# Side-chain requirements at a nanobody interface with RsfS

The site considered here on the clostridial ribosomal silencing factor RsfS poses a problem of mixed chemistry. Aliphatic and aromatic side chains from a loop, several strands and a helical stretch lie among charged residues, so a binder must cover nonpolar surface without stranding polar groups away from water. A ranked series of nanobody variants shows how different side chains meet this problem. All structures and binding outcomes are predictions drawn from models of the interface, and none has been measured.

Target sequence: METNNENKNILSEPELRFREELKNCVKRIVDAADAKRANDIVAVHVGDKTIITDWFVFMSGTSPIHVKALSDEIEDCAAEMGLPMRRREGYSEGRWIVLDFAGILVHIFHPEEREYYNVERLWMDATTEIIRPEK

Starting nanobody sequence: QVQLVESGGGLVQAGGSLRLSCAASGFTVEGILINWFRRAPGKEREFVAAIYGWFDLRFYTDSVQGRFTISRDHAKNTVSLQMNSLRPEDTAVYYCAADLGLGGAYYRYWGQGTRVTVSA

Modelled complex:
Amino acid sequence: METNNENKNILSEPELRFREELKNCVKRIVDAADAKRANDIVAVHVGDKTIITDWFVFMSGTSPIHVKALSDEIEDCAAEMGLPMRRREGYSEGRWIVLDFAGILVHIFHPEEREYYNVERLWMDATTEIIRPEK
Amino acid sequence: QVQLVESGGGLVQAGGSLRLSCAASGFTVEGILINWFRRAPGKEREFVAAIYGWFDLRFYTDSVQGRFTISRDHAKNTVSLQMNSLRPEDTAVYYCAADLGLGGAYYRYWGQGTRVTVSA
């Protein structure tokens, strides 16, 4: 059996520019969620360890209505940035919504689902950078 | 013990199809990230496809998009790769891999691989 703990690679200048642009998009999503009073907002960079995404953003709403409202706000924010959405899952139930923006996977939870599934634990050891709301 | 066993490889003519299977033991495939990688003769392993999460989000490298389909079977604890419209450049050893975070480190567990040969 083979395990792979990759060392960091040197990034080219276009790759560094893309990484900074994507990070700025993540910051705007975090700020939009915070303005809409999402709880426990955290974004984690995992792009050095996996290719399915560069960033995860996790947050909680307080109710299915609030979870849907957060999804709507983040979709609007992404549209303003020119960040196209590839897919959206779980919207109708409002208990766990996933928004996929190609390089950013947003998880919006009702608190019960967040605690039960503990998705963040899957990615904790792959994380190389963390963003939280200011203050 | 975490184990991954690939099967379904073989020799096929260009334009044909194969279905690869990855049987997992020591963990359930539900919700986690399962990948397919391949290694062509004389080259490094490259990403092919992945399936992630409880919504089965699917990811593909550009060269296989629209031709390959990754899927998950919870009852058999397997992940499959349906490969259609095969080309000679798809010739490689195909590996499934599971990504798991354990004890402060992130691991990718590999199977032994299954050989796919696509003849012109």

Residues are numbered sequentially along each chain, without an antibody numbering scheme. Each round mutates the template, the best design so far, and is judged against it.

## CDR3 and CDR1 against the helical stretch

Round 1 introduces Gly101→Lys/Arg108→Lys into CDR3. Gly101 only grazes target Leu122 and Asp125, while Arg108 brushes target Glu2, Asn4 and Lys49. The variant is predicted to be a far worse binder than the template. No reliable complex emerges, so the cause is uncertain, although a long lysine may not fit where glycine sits.

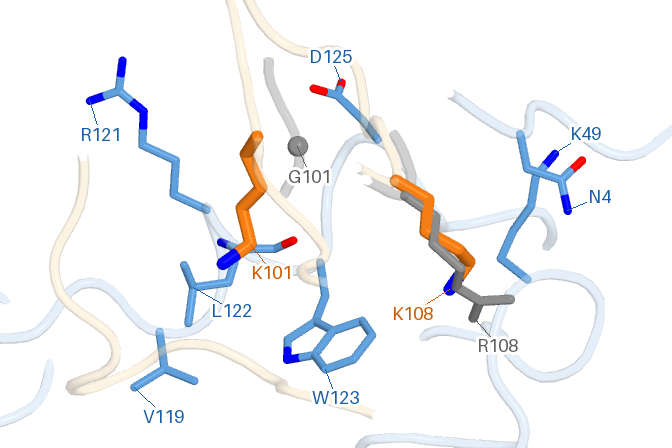
Gly101→Lys/Arg108→Lys is laid onto the template's pose near target Lys49, Leu122 and Asp125, with old side chains in gray, new ones in orange and target residues in blue. The close-ups each come from a single predicted structure, whose polar contacts are dashed; the text counts only contacts that most of the models share.

Round 2 tests Leu33→Ala/Ala105→Ser. Leu33, in CDR1, rests against target Ile52 and Trp123, and the backbone of Ala105 hydrogen-bonds to target Asp125. The computed outcome for engagement of the target is a loss, and the binding geometry becomes uncertain. Shortening the leucine probably uncovers nonpolar surface, though the serine may share the blame.

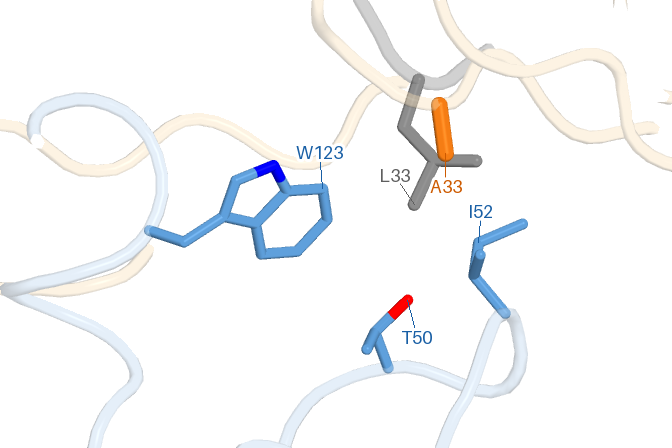
Leu33→Ala is shown beside target Thr50, Ile52 and Trp123.

Round 3 makes Gly103→Asp/Tyr106→Phe. Gly103 has only a glancing contact with target Asp125, whereas Tyr106 lies against target Lys49, Trp123, Asp125 and Ala126. As modelled, the pair is a gain for binding, and it enters the template. Phe106 keeps the same partners, suggesting that the hydroxyl is dispensable, while Asp103 makes no persistent contact. The contacts do not explain the gain or assign it to either mutation.

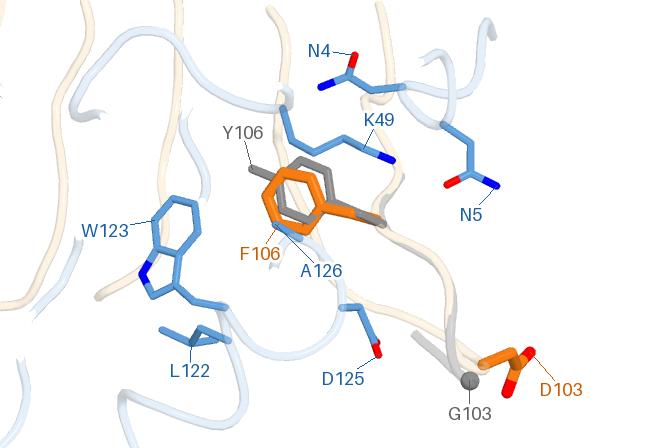
Gly103→Asp/Tyr106→Phe is shown with target Lys49, Trp123, Asp125 and Ala126.

## The nonpolar centre and its flanks

Round 4 examines Leu33→Ile/Trp54→Leu. Leu33 still meets target Ile52 and Trp123, and Trp54, in CDR2, spans target Trp96, Tyr117, Val119 and Leu122. This variant is expected to bind less well than the template. Ile33 retains its partners and adds target Thr50, but Leu54 no longer reaches target Val119 or Leu122. Among other shifts, binder Tyr52 loses hold of target Trp123. Reduced coverage of the helical stretch is a plausible cause.

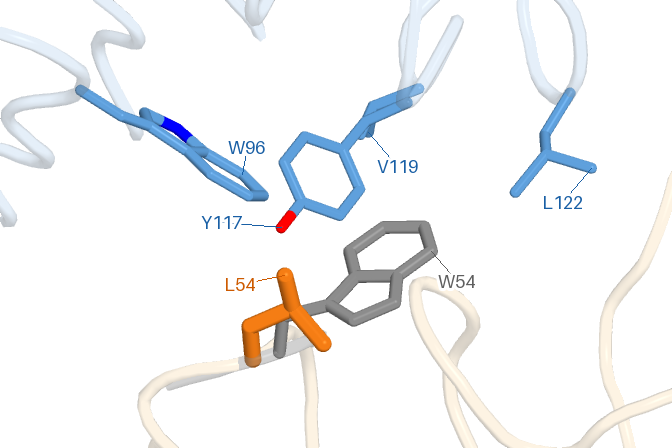
Trp54→Leu is shown among target Trp96, Tyr117, Val119 and Leu122.

Round 5 combines Ala50→Val/Tyr52→Val. Ala50 just reaches target Ile52, while binder Tyr52 nestles against target Ile52, Phe56 and Trp123 and hydrogen-bonds to target His107 and Trp123. The predicted result for engagement is a large loss, with no well-defined complex. Valine has neither the reach of the ring nor its hydroxyl, which may explain this, although added bulk at position 50 could contribute.

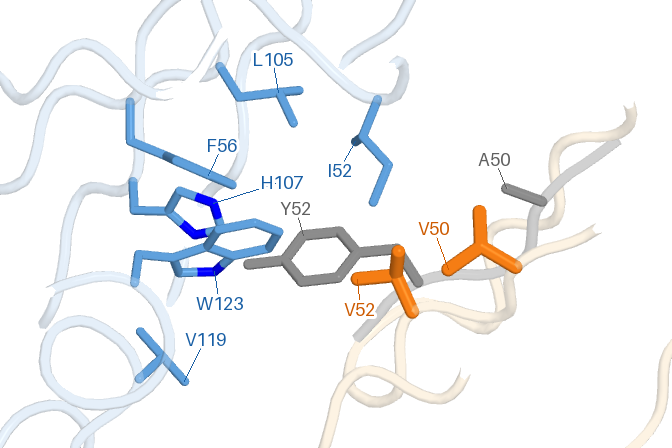
Ala50→Val/Tyr52→Val is shown with target Ile52, Phe56, His107 and Trp123.

Round 6, Tyr52→Trp/Arg108→Ser, replaces the same tyrosine along with an arginine that skims the target's N-terminus and Lys49. Judged from the model, this is a large loss for binding, and the nanobody finds no dependable placement. Aromatic character alone may be insufficient at binder position 52, since an indole is wider than a phenol and puts its hydrogen-bond donor elsewhere. The serine's effect is not separated.

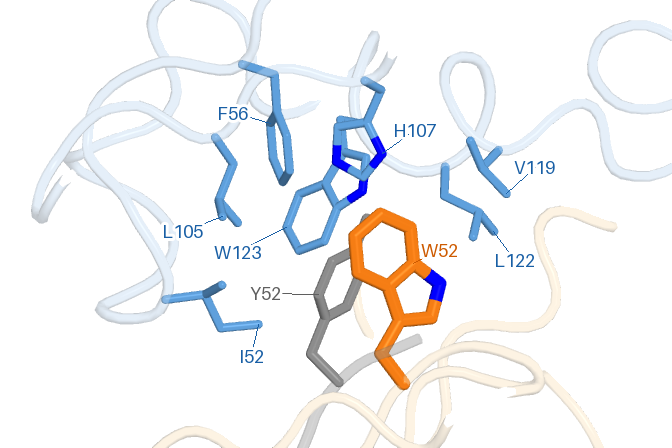
Tyr52→Trp is shown amid target Ile52, Phe56, Leu105, His107 and Trp123.

Round 7 makes the single mutation Phe106→Leu, removing the ring that lies against target Lys49, Trp123, Asp125 and Ala126. The variant is computed to be a far worse binder than the template. Its contacts cannot be assigned with confidence, but because leucine is also nonpolar, the position seems to need the breadth or flatness of a ring.

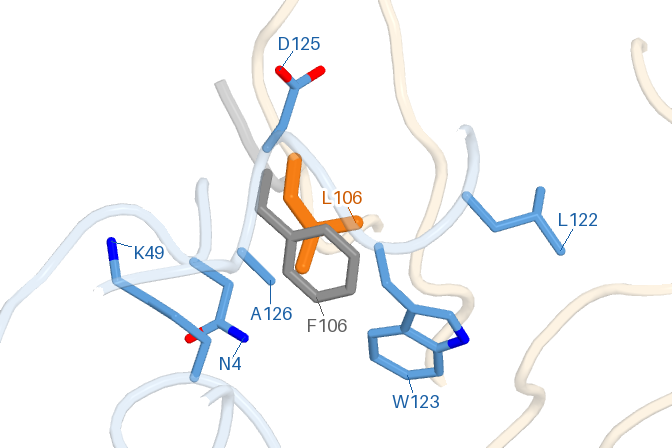
Phe106→Leu is laid onto the template's pose beside target Lys49, Trp123, Asp125 and Ala126.

Round 8 applies Phe59→Leu to a CDR2 residue that contacts target Ile52 and Arg87. The expected consequence for engagement is a large loss, again without a trustworthy structure. A phenyl ring can lie along both an aliphatic group and an arginine, and the shorter, branched leucine probably cannot serve both.

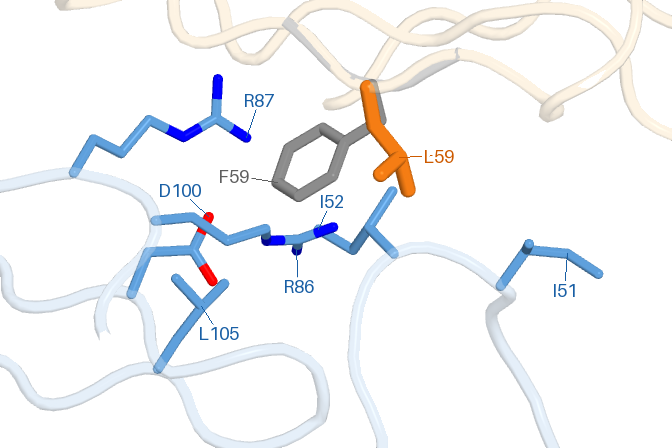
Phe59→Leu is superimposed on the template's pose near target Ile51, Ile52 and Arg87.

## Around target Asp125 and Trp96

Round 9 tests Gly101→Ser alone, where the glycine makes only marginal contact with target Leu122 and Asp125. By prediction this is a large gain for binding, and Ser101 joins the template. It fits against target Asp125 and hydrogen-bonds to both its side chain and its backbone. Binder Phe37 and Tyr52 also gain packing with target Ile51 and His107, respectively. A small polar side chain appears to anchor CDR3 where the lysine of round 1 may have been too long.

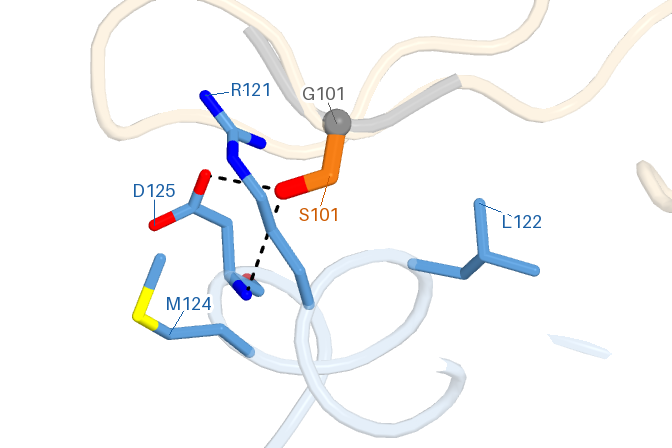
Gly101→Ser is shown beside target Arg121, Leu122, Met124 and Asp125.

Round 10 introduces Trp54→Asn/Ser101→Gly, replacing the indole that covers target Trp96, Tyr117, Val119 and Leu122 and the serine bonded to target Asp125. The variant is predicted to bind far less well than the template, and no clear binding mode remains. Undoing the serine's gain could account for much of this, and a small polar asparagine probably covers the nonpolar patch poorly.

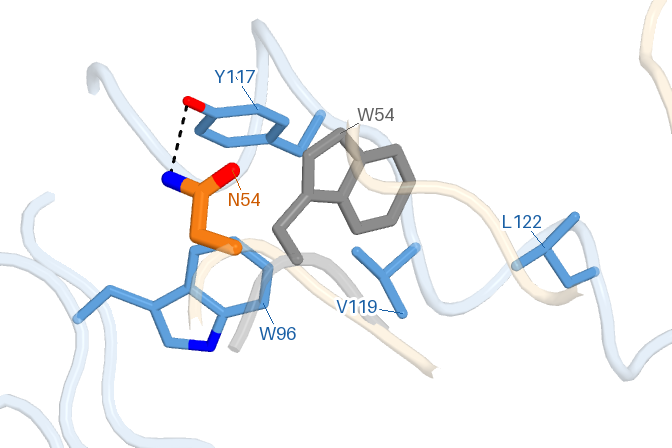
Trp54→Asn is shown with target Trp96, Tyr117, Val119 and Leu122.

Round 11, Trp54→Pro/Arg108→Lys, alters that same indole and an arginine now resting on target Asn4. The modelled effect on engagement is a loss. Pro54 retains only target Trp96, Lys108 scarcely reaches target Lys49, and binder Tyr107 and Tyr109 leave the target's N-terminus. As with leucine at position 54, uncovering the helical residues is a likely contributor.

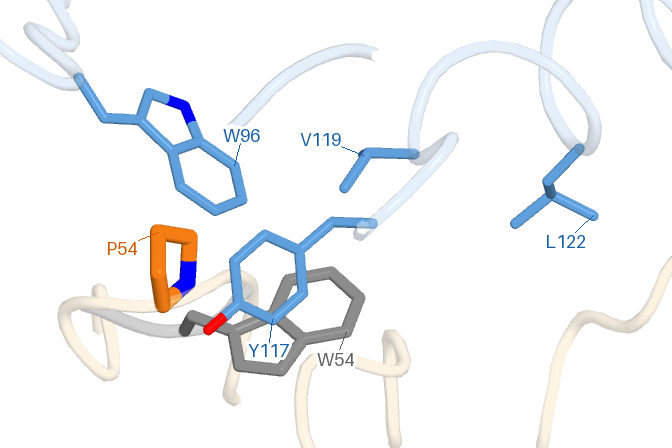
Trp54→Pro is shown near target Trp96, Tyr117, Val119 and Leu122.

## The strand surface and the CDR3 rim

Round 12 makes Phe59→Ser/Arg108→Ser, at residues that touch target Ile52 and Arg87 in the first case and target Asn4 in the second. On the computed evidence, the pair is a large loss for binding. No credible complex is available to inspect, but round 8 suggests that removing the ring at position 59 could suffice.

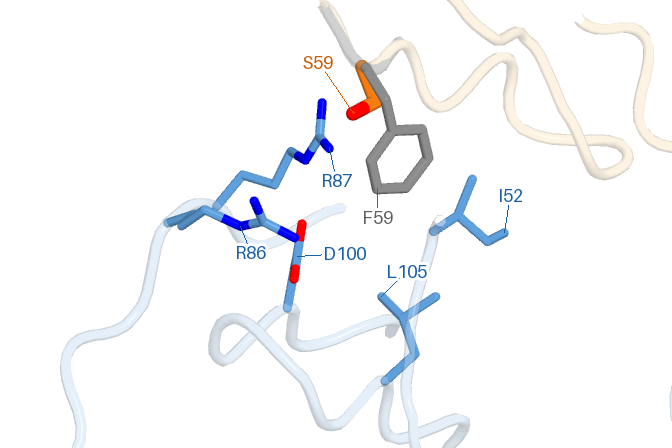
Phe59→Ser is laid onto the template's pose beside target Ile52, Arg86 and Arg87.

Round 13 tests Phe55→Tyr/Asp99→Met. Phe55 sits on target Glu89, Gly90, Trp96 and Val98, and Asp99 lightly touches target Lys49 and Thr50. The variant is expected to be a far worse binder than the template, and its orientation is unresolved. The added hydroxyl may crowd a close-fitting site, or losing the aspartate may disturb CDR3; this round cannot distinguish the two.

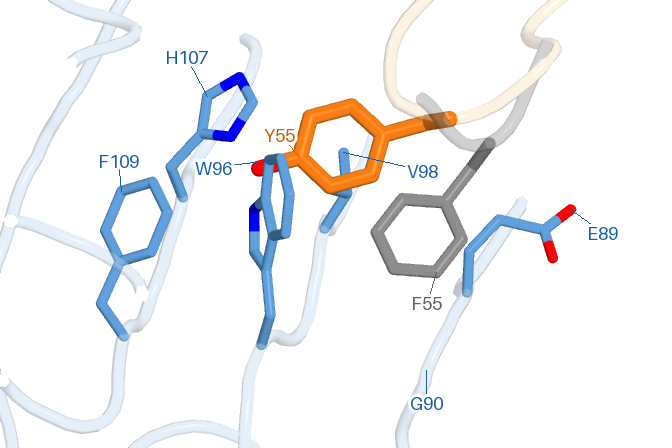
Phe55→Tyr is superimposed on the template's pose among target Glu89, Gly90, Trp96 and Val98.

Round 14 examines Trp54→Tyr/Tyr107→Lys. Trp54 covers target Trp96, Tyr117, Val119 and Leu122, while Tyr107 leans on target Thr3. The predicted outcome for engagement is an improvement, and both mutations are carried forward. Tyr54 keeps the indole's partners except Leu122, and Lys107 has no lasting contact. Binder Phe106 shifts from target Trp123 to Leu122, and binder Arg108 gains a hydrogen bond to the backbone of target Lys49. A phenol may preserve aromatic coverage while letting CDR3 settle differently, but neither mutation can be credited alone.

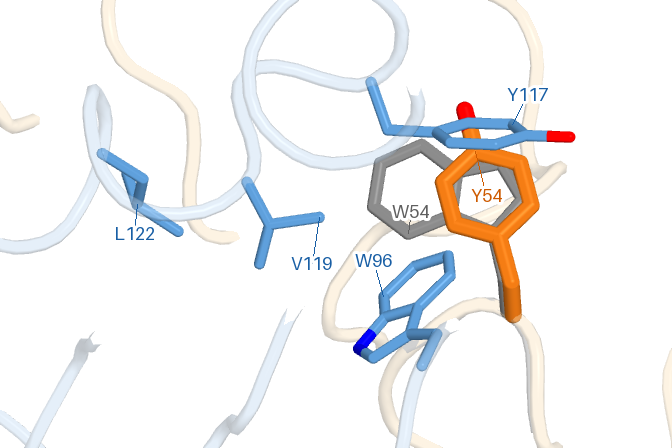
Trp54→Tyr is shown among target Trp96, Tyr117, Val119 and Leu122.

Round 15, Tyr54→Pro/Arg108→Leu, replaces the ring on target Trp96, Tyr117 and Val119 and the arginine bonded to target Lys49. As modelled, this is a large loss for binding. Pro54 again holds only target Trp96, and Leu108 finds no stable partner. Giving up both aromatic coverage and a hydrogen bond may explain why the drop exceeds that of round 11, although the templates differ.

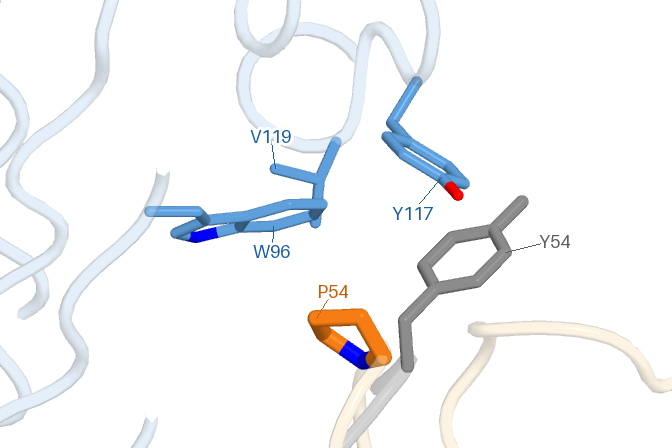
Tyr54→Pro is shown with target Trp96, Tyr117 and Val119.

Round 16 introduces Ala105→His/Phe106→Trp. Ala105 now only brushes target Asp125, and Phe106 contacts target Lys49, Leu122 and Ala126. The variant is predicted to be about as good a binder as the template, which is retained. Both new residues reproduce the old contacts, suggesting that the larger rings are accommodated but add little useful surface.

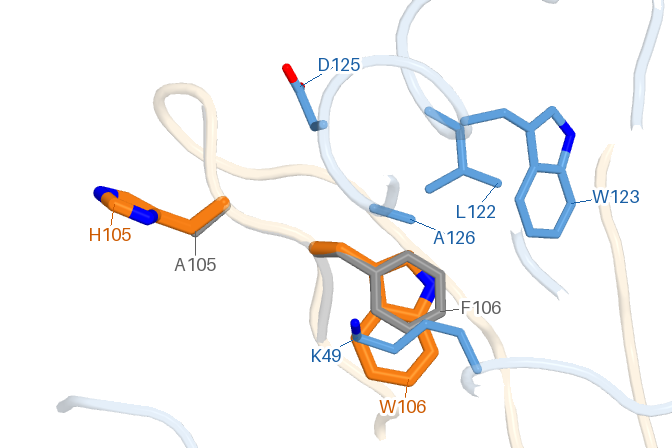
Ala105→His/Phe106→Trp is shown beside target Lys49, Leu122, Asp125 and Ala126.

Round 17 makes Leu57→Trp/Gly104→Tyr. Leu57 lies against target Arg87 and Glu89, and Gly104 grazes target Asp125. The computed result for engagement is a large loss, with no reliable placement. The indole may crowd the strand surface, or tyrosine may hinder a loop conformation open to glycine.

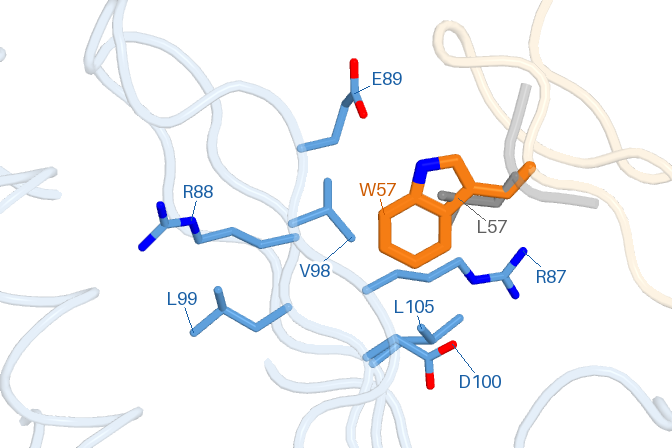
Leu57→Trp is shown near target Arg87, Glu89, Val98 and Asp100.

## The interface as a whole

The round 14 variant ranks highest and is predicted to bind far better than the starting nanobody. It carries Trp54→Tyr/Gly101→Ser/Gly103→Asp/Tyr106→Phe/Tyr107→Lys.

Final nanobody sequence: QVQLVESGGGLVQAGGSLRLSCAASGFTVEGILINWFRRAPGKEREFVAAIYGYFDLRFYTDSVQGRFTISRDHAKNTVSLQMNSLRPEDTAVYYCAADLSLDGAFKRYWGQGTRVTVSA

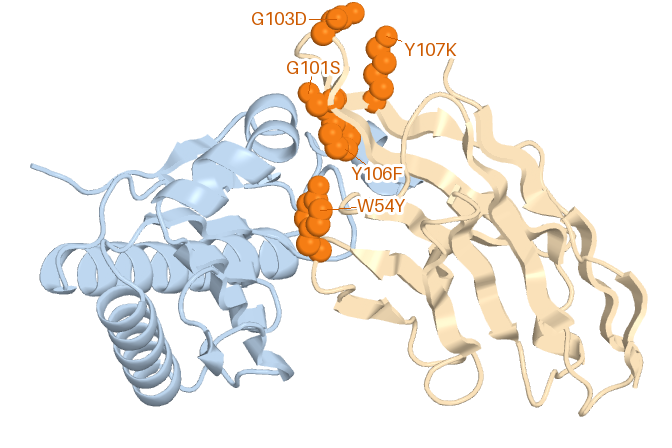
The whole final complex is shown with the target in pale blue, the binder in pale orange and the side chains that differ from the start as orange spheres.

The predictions favor an interface carried by CDR2 aromatics. Binder Tyr52 lies among target Ile52, Phe56, Leu105, His107 and Trp123, and tyrosine or tryptophan at position 54 bridges target Trp96 and the helical stretch. Binder Phe55 covers the strand surface near target Val98, and Phe59 links target Ile52 and Arg87. Leucines at binder positions 33 and 57, with framework Phe47, complete the nonpolar face.

In CDR3, the predictions favor serine at position 101 to hydrogen-bond with target Asp125, and an aromatic ring at 106, where phenylalanine, tyrosine and tryptophan all appear workable. Binder Arg108 offers a hydrogen bond to the target backbone, though its value is never isolated.

The clearest changes to avoid are leucine in place of the rings at binder positions 59 and 106, and a return to glycine at 101. Paired mutations caution less directly against replacing Tyr52 or Phe55, putting a nonaromatic residue at 54, shortening Leu33, or adding large side chains at 57, 101 and 104. Overall, the models favor well-fitted rings across the nonpolar surface and a short hydrogen-bonding side chain at its acidic edge.